Q: What surface of the target does this binder cover?

A: The modelled site is one face of a helix, together with nearby loops and the end of a second helix, on 6-carboxy-5,6,7,8-tetrahydropterin synthase from an Armatimonadota bacterium. All structures and outcomes here are computed predictions, with no binding measured.

Q: The target sequence is: MYEIAIEDTFDAAHCLRDYEGSCSNLHGHTYRVRAAFRFRSLADSGLAFDFKKAKDLLKSILDHLDHKYINELSEFSIQNPSAENIARHIFDRIKDQVEQVYSVSVWETPTSCATYFEED

The starting binder, a 119-residue nanobody, is: QVQLVESGGGLVQPGGSLRLSCAASGSTDSIISIGWYRQAPGEQRESVASMPFGFLPKYADSVKGRFTISRDNAKNTVALQMNSLKPEDTAVYYCHAFAVLDRREYHYWGQGTQVTVSS

Here is the predicted structure of the unmutated complex.
Amino acid sequence: MYEIAIEDTFDAAHCLRDYEGSCSNLHGHTYRVRAAFRFRSLADSGLAFDFKKAKDLLKSILDHLDHKYINELSEFSIQNPSAENIARHIFDRIKDQVEQVYSVSVWETPTSCATYFEED
Amino acid sequence: QVQLVESGGGLVQPGGSLRLSCAASGSTDSIISIGWYRQAPGEQRESVASMPFGFLPKYADSVKGRFTISRDNAKNTVALQMNSLKPEDTAVYYCHAFAVLDRREYHYWGQGTQVTVSS
Repeated sequence: MYEIAIEDTFDAAHCLRDYEGSCSNLHGHTYRVRAAFRFRSLADSGLAFDFKKAKDLLKSILDHLDHKYINELSEFSIQNPSAENIARHIFDRIKDQVEQVYSVSVWETPTSCATYFEED
Repeated sequence: QVQLVESGGGLVQPGGSLRLSCAASGSTDSIISIGWYRQAPGEQRESVASMPFGFLPKYADSVKGRFTISRDNAKNTVALQMNSLKPEDTAVYYCHAFAVLDRREYHYWGQGTQVTVSS
């Protein structure tokens, strides 16, 4: 079993609706995102994965969120754009194209991370 | 910027086989995955098989073990080998490519090829 991961970032603003505390006010983050993929075998080239194509896919997904007020996006019109919900959204977008995605992790700060994953 | 040309559809008896082919041209370096969808009359278009470049293929449950998607060494051509065909496989089959170029997502479709399975 092989695992590979890629990372990227995006900058966005959000607030958490129906939440008491500072997170209910509009504020911004530089989000760090990590996508991990798992494979049972390698391609003939000796590689499990095309890093450039994976990075291009992740970047296109994050571009939809980048420099946005995430609460105004249709996918967050009802659910709060928490790190957890953002992680699942990104995971689902990757999963539509690459079955082998295992997890997506989202950092709102350097020390706090939410991860969405699906077991095989 | 990506053009898809399908071929290989037709009429076949139950239990028979067909091989569909899809040739991609244009900005093909931008393709993340290429594969096949199908649509029966009065039904929604559904994914049949896909081949993400650099990844293992993905199949709908209804075709696993009967259909095989493969890449042809003769360029950006993707084939669907359809074996043990059943009447419920009757549909228009579409080649589809998902691509990313300049951070934008693109979906390209061929015109479709009819597959008919009947006695």

How does it sit on the target?

A: It has no reliable placement, so its contacts are unknown. It serves as the current lead, against which each mutant is compared, until one improves on it. Numbering runs sequentially along each chain, without an antibody scheme.

Q: What do L56D in the binder's CDR2 and F98V in its CDR3 do to affinity for the target?

A: They lower the predicted affinity. The mutant has no reliable placement either, so contacts cannot explain the decline.

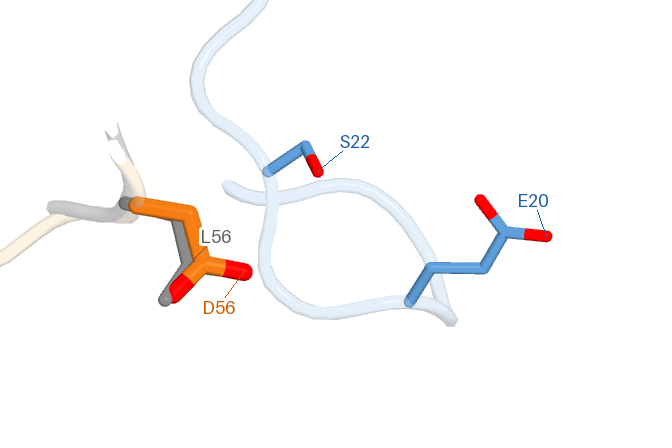
Binder substitution L56D near target E20 and S22, with the old binder laid onto the new pose, the old side chain gray, the new one orange and target residues blue. In every panel, a dashed line is a polar contact in that particular model; only those that persist from model to model count as bonds in the text.

Q: Suppose S33L in CDR1 and R103Q in CDR3 are present. Does the nanobody become a poorer binder?

A: Yes, a poorer one in the prediction. Its position remains uncertain, and neither substitution is kept.

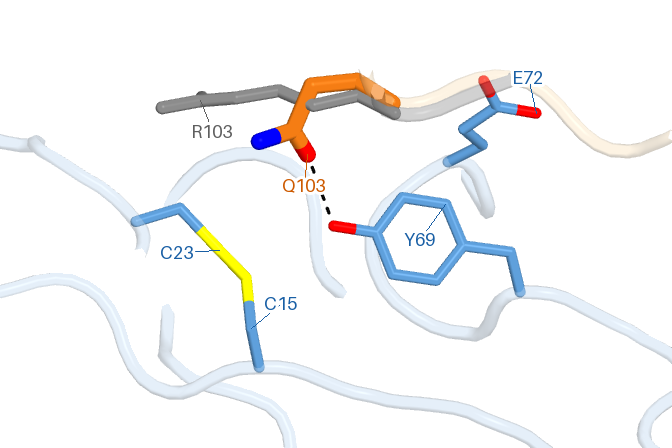
R103Q near target C15, C23, Y69 and E72, with the old binder laid onto the new pose.

Q: I'm curious whether G54M in CDR2, with F98L, leaves the target bound more firmly than the current lead does.

A: No, less firmly, as modelled. There is still no trustworthy interface from which to infer a cause.

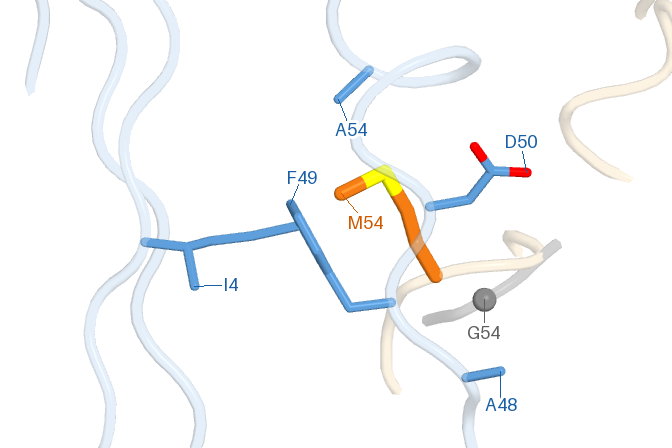
G54M near target A48, F49, D50 and A54.

Q: What do G54A and R103N do to binding?

A: They weaken predicted binding, again without a settled position on the target. The starting sequence remains the current lead.

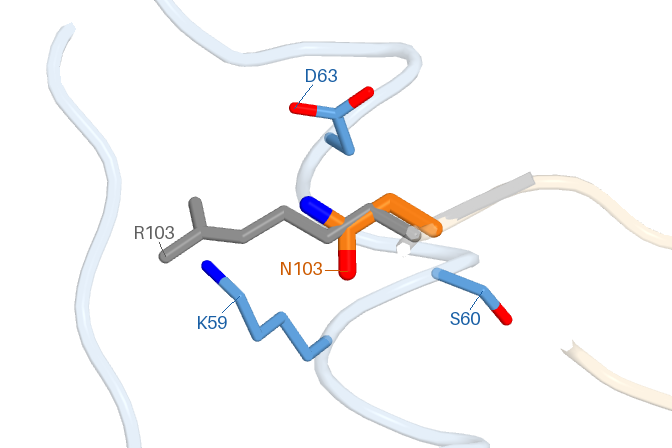
R103N near target K59, S60 and D63.

Q: Is a mutant with F55S and L56I, both in CDR2, something I'd regret ordering?

A: No, it improves predicted binding and becomes the current lead. The binder now has a defined position: its S55 rests against target F39 and hydrogen-bonds to the backbone of target A48, while its I56 meets target S41 and A43. A small polar residue beside a branched hydrophobic one may fit this loop better, though their contributions cannot be separated.

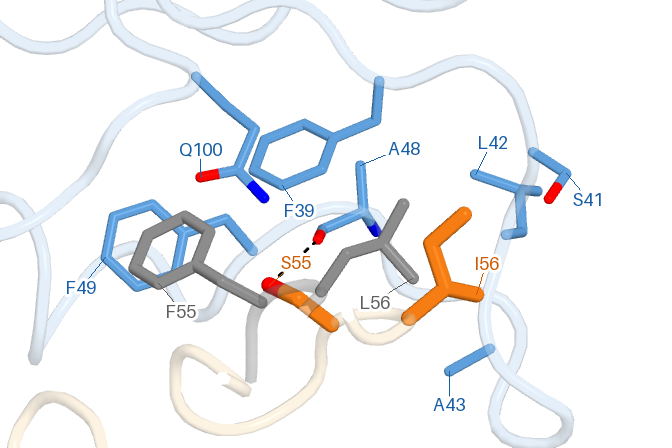
F55S and L56I near target F39, S41, A43 and A48.

Q: Binder F53 lies against target D50 and K53, with a backbone hydrogen bond to D50. Binder G54 grazes the target loop around A48, and binder F98 contacts target L57 and Q97. What consequence do F53L, G54D and F98L have for binding?

A: Predicted binding becomes stronger, and all three join the current lead. Binder L53 keeps the backbone bond and nestles among target F49, K53, A54, L57 and V98. Binder D54 forms a salt bridge with target K53, despite lying near the negative target D50, and binder L98 touches only target Q97.

Elsewhere, binder I32 gains contact with target L57, and framework R71 approaches the like-charged target K53. Binder D29, P52 and S55 lose their links to target K53, F49 and A48, respectively. Leucine plausibly fits the hydrophobic patch better than a rigid ring while aspartate adds a charge pair, but no substitution is tested alone.

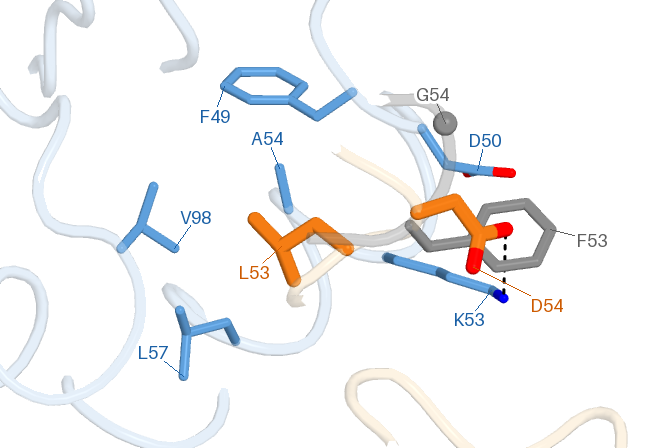
F53L and G54D near target F49, D50, K53, A54, L57 and V98.

Q: Binder T28 in CDR1 has no lasting contact, while R103 lies against target D63 and the like-charged K59. What do T28V and R103S do to affinity?

A: Nothing meaningful; predicted affinity holds steady, and the current lead stays. Binder V28 makes no consistent contact, and S103 still touches target K59 and D63. Arginine seems dispensable in this particular combination.

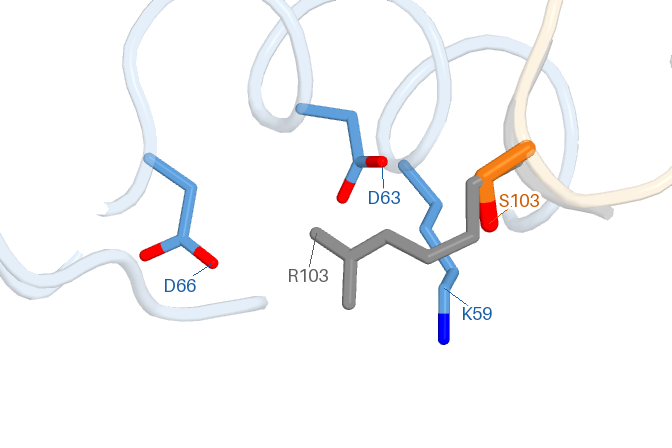
R103S near target K59, D63 and D66.

Q: Suppose L53V and R103F are present, changing the binder's leucine in the hydrophobic patch and its arginine by target K59 and D63. Is it a poorer binder?

A: Yes, a far poorer one by prediction, with no dependable placement. Valine may be too short to fill the patch, although the bulky F103 could also be responsible.

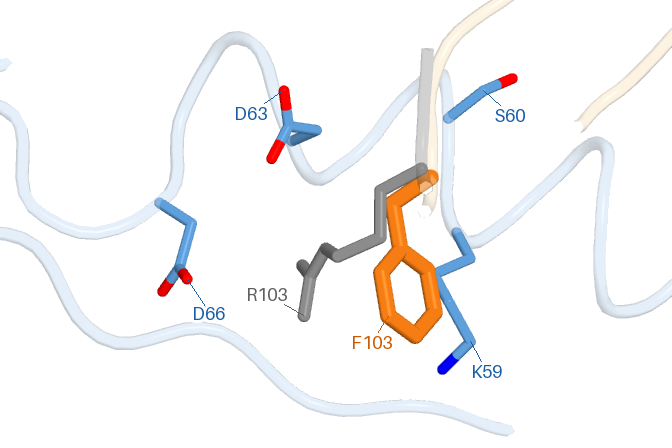
R103F laid onto the earlier design's pose, near target K59, S60 and D63.

Q: Binder I31 in CDR1 hydrogen-bonds through its backbone to target K53, and I56 now touches target L42 and A43. Do I31L and I56F, with R103K beside target D63, leave the target bound more firmly?

A: No, much less firmly in the model, and the interface becomes undefined. Each substitution preserves hydrophobicity or charge, so shape may matter, but the responsible position is unclear.

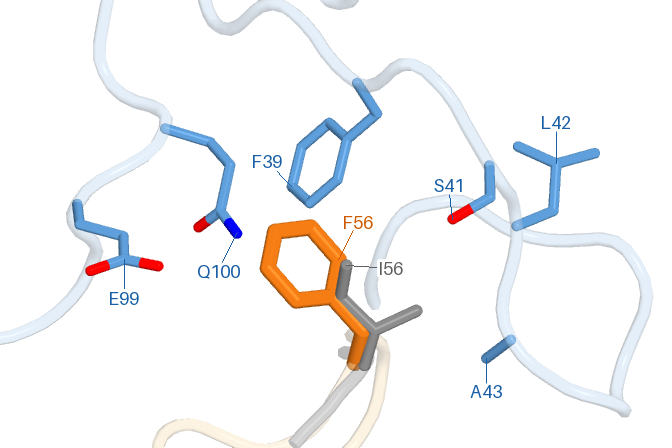
I56F laid onto the earlier design's pose, near target F39, L42 and A43.

Q: Binder E105 in CDR3 hydrogen-bonds to target S60 and forms a salt bridge with target R93. What does E105Q do to binding when paired with R103S, beside target K59 and D63?

A: The pair greatly weakens predicted binding and leaves no reliable placement. Since R103S is tolerated alongside T28V, the trouble may lie in altering two nearby charged residues together. It does not show that the salt bridge is essential.

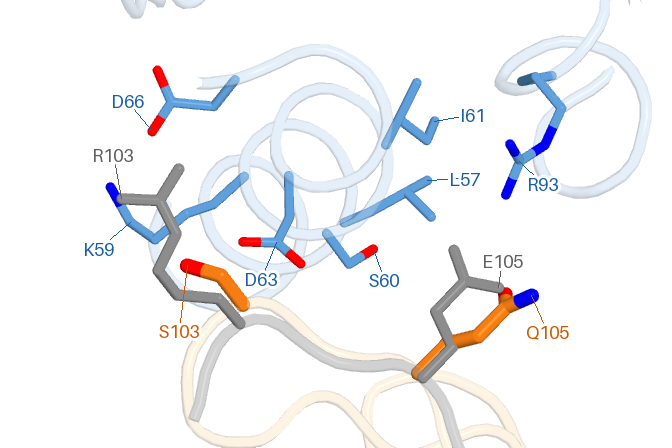
E105Q and R103S laid onto the earlier design's pose, near target K59, S60, D63 and R93.

Q: Binder D54 pairs with target K53, and I56 leans on target L42 and A43. Would I regret ordering D54H with I56L?

A: Probably; computed binding gets much worse, and the binder's position is no longer clear. Histidine gives up the negative charge and leucine moves the side chain's branch point, either of which might unsettle CDR2.

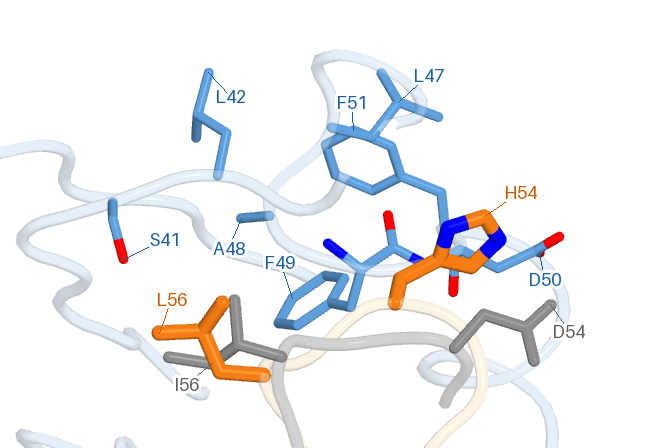
D54H and I56L laid onto the earlier design's pose, near target S41, L42, F49 and D50.

Q: What consequence do I31Y and R103K have, given that binder I31 bonds to target K53 and R103 touches target K59 and D63?

A: Binding is predicted to become much weaker, with no credible interface. Both mutants that change position 31 also carry R103K, so the two effects remain entangled.

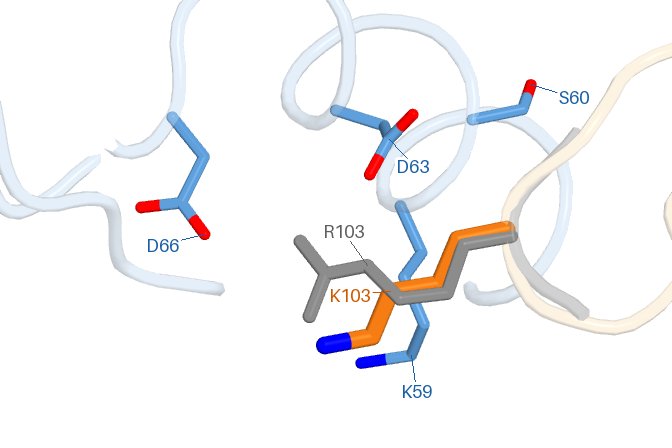
R103K laid onto the earlier design's pose, near target K59, S60 and D63.

Q: Binder R104 only brushes target S60 and D63, while E105 engages target S60 and R93. What do R104K and E105Q do to affinity?

A: They raise the predicted affinity, and both enter the current lead. Binder K104 forms a salt bridge with target D63, as R103 now does too. Binder Q105 loses the bridge to target R93 but retains the hydrogen bond to S60. Better pairing with D63 may outweigh that loss. E105Q thus appears in both a gain and a large loss, which suggests that its neighbours matter.

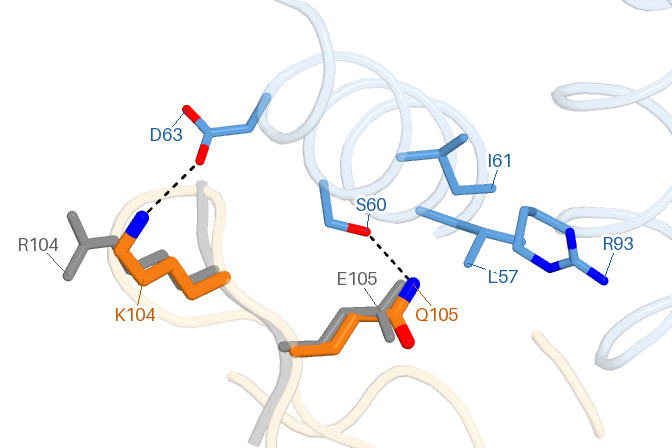
R104K and E105Q near target S60, D63 and R93.

Q: Binder P52 in CDR2 skims target Q97 and V98, and R103 pairs with target D63. Suppose P52I and R103S are present. Does the binder become poorer?

A: Yes, far poorer as modelled, with no settled placement. Proline may shape the loop that presents binder L53, and losing R103 may cost more now that it makes a salt bridge.

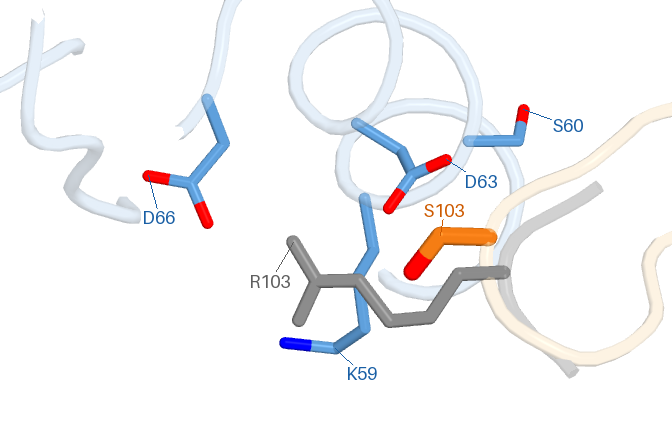
R103S laid onto the earlier design's pose, near target K59, D63 and D66.

Q: Binder L53 occupies the hydrophobic patch, L98 touches target Q97, and K104 pairs with target D63. I'm curious whether L53T, L98D and K104N leave the target held more firmly.

A: No, far less firmly by prediction, and no new contacts can be trusted. Two hydrophobic side chains turn polar or charged and a salt-bridge partner disappears, so several losses may add up.

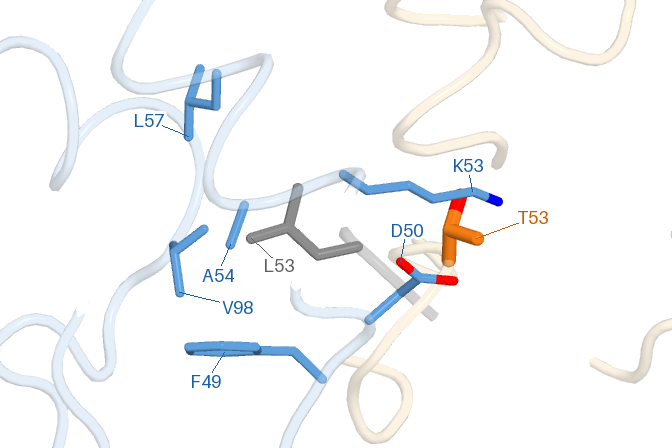
L53T laid onto the earlier design's pose, near target F49, A54, L57 and V98.

Q: Binder P57 in CDR2 has no persistent contact, unlike R103 at target K59 and D63. What do P57L and R103S do to binding?

A: They sharply weaken predicted binding and leave the placement uncertain. The lost charge pair with target D63 could contribute, as could a loop loosened by removing proline.

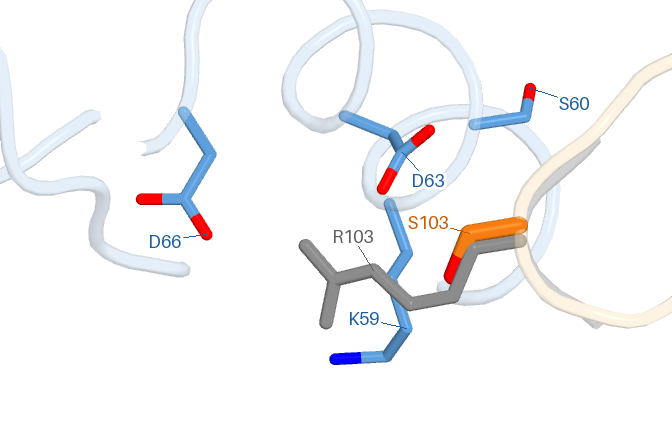
R103S laid onto the earlier design's pose, near target K59, S60 and D63.

Q: Binder V100 in CDR3 rests on target D56 and S60, along the helix that binder R103 also contacts. Is V100I with R103M something I'd regret ordering?

A: Probably; binding is expected to get much worse, with no well-defined interface. Isoleucine may crowd the helix, and methionine cannot form a salt bridge with target D63, but neither effect is isolated.

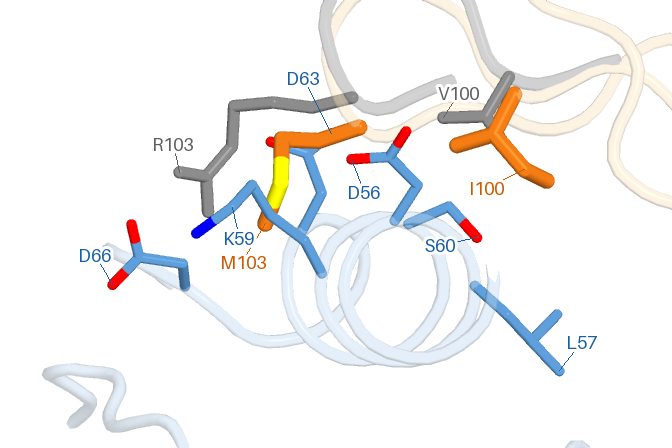
V100I and R103M laid onto the earlier design's pose, near target D56, K59, S60 and D63.

Q: Which design comes out best overall?

A: The one carrying F53L, G54D, F55S, L56I, F98L, R104K and E105Q. Its predicted binding is far better than the starting binder's, although its interface is modelled with only moderate confidence.

Its sequence is: QVQLVESGGGLVQPGGSLRLSCAASGSTDSIISIGWYRQAPGEQRESVASMPLDSIPKYADSVKGRFTISRDNAKNTVALQMNSLKPEDTAVYYCHALAVLDRKQYHYWGQGTQVTVSS

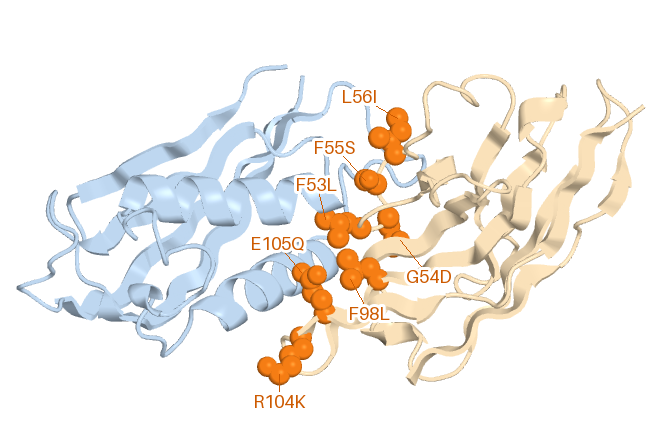
The whole final complex, with the target pale blue, the binder pale orange and side chains that differ from the start as orange spheres.

Q: What does this target want from a binder?

A: The predictions favor a hydrophobic centre flanked by charge pairs. In CDR2, that means leucine at 53, reaching target F49, A54, L57 and V98 while its backbone bonds to D50, and aspartate at 54 for target K53. A small serine at 55 and a branched isoleucine at 56 cover target F39. From CDR1, I31 offers a backbone hydrogen bond to target K53, and I32 adds hydrophobic contact with target L57.

In CDR3, they favor modest aliphatic side chains, L98 against target Q97 and V100 against target D56 and S60. Positive R103 and K104 then face target D63, and a hydrogen-bonding residue at 105 meets target S60.

They disfavor mutants that shorten binder L53 or make it polar, put aromatic residues at 31, 54 or 56, replace the prolines at 52 and 57, or remove the charge at 103 once it pairs with target D63. Every mutant combines substitutions, so these preferences are firmer for the combinations than for any single residue.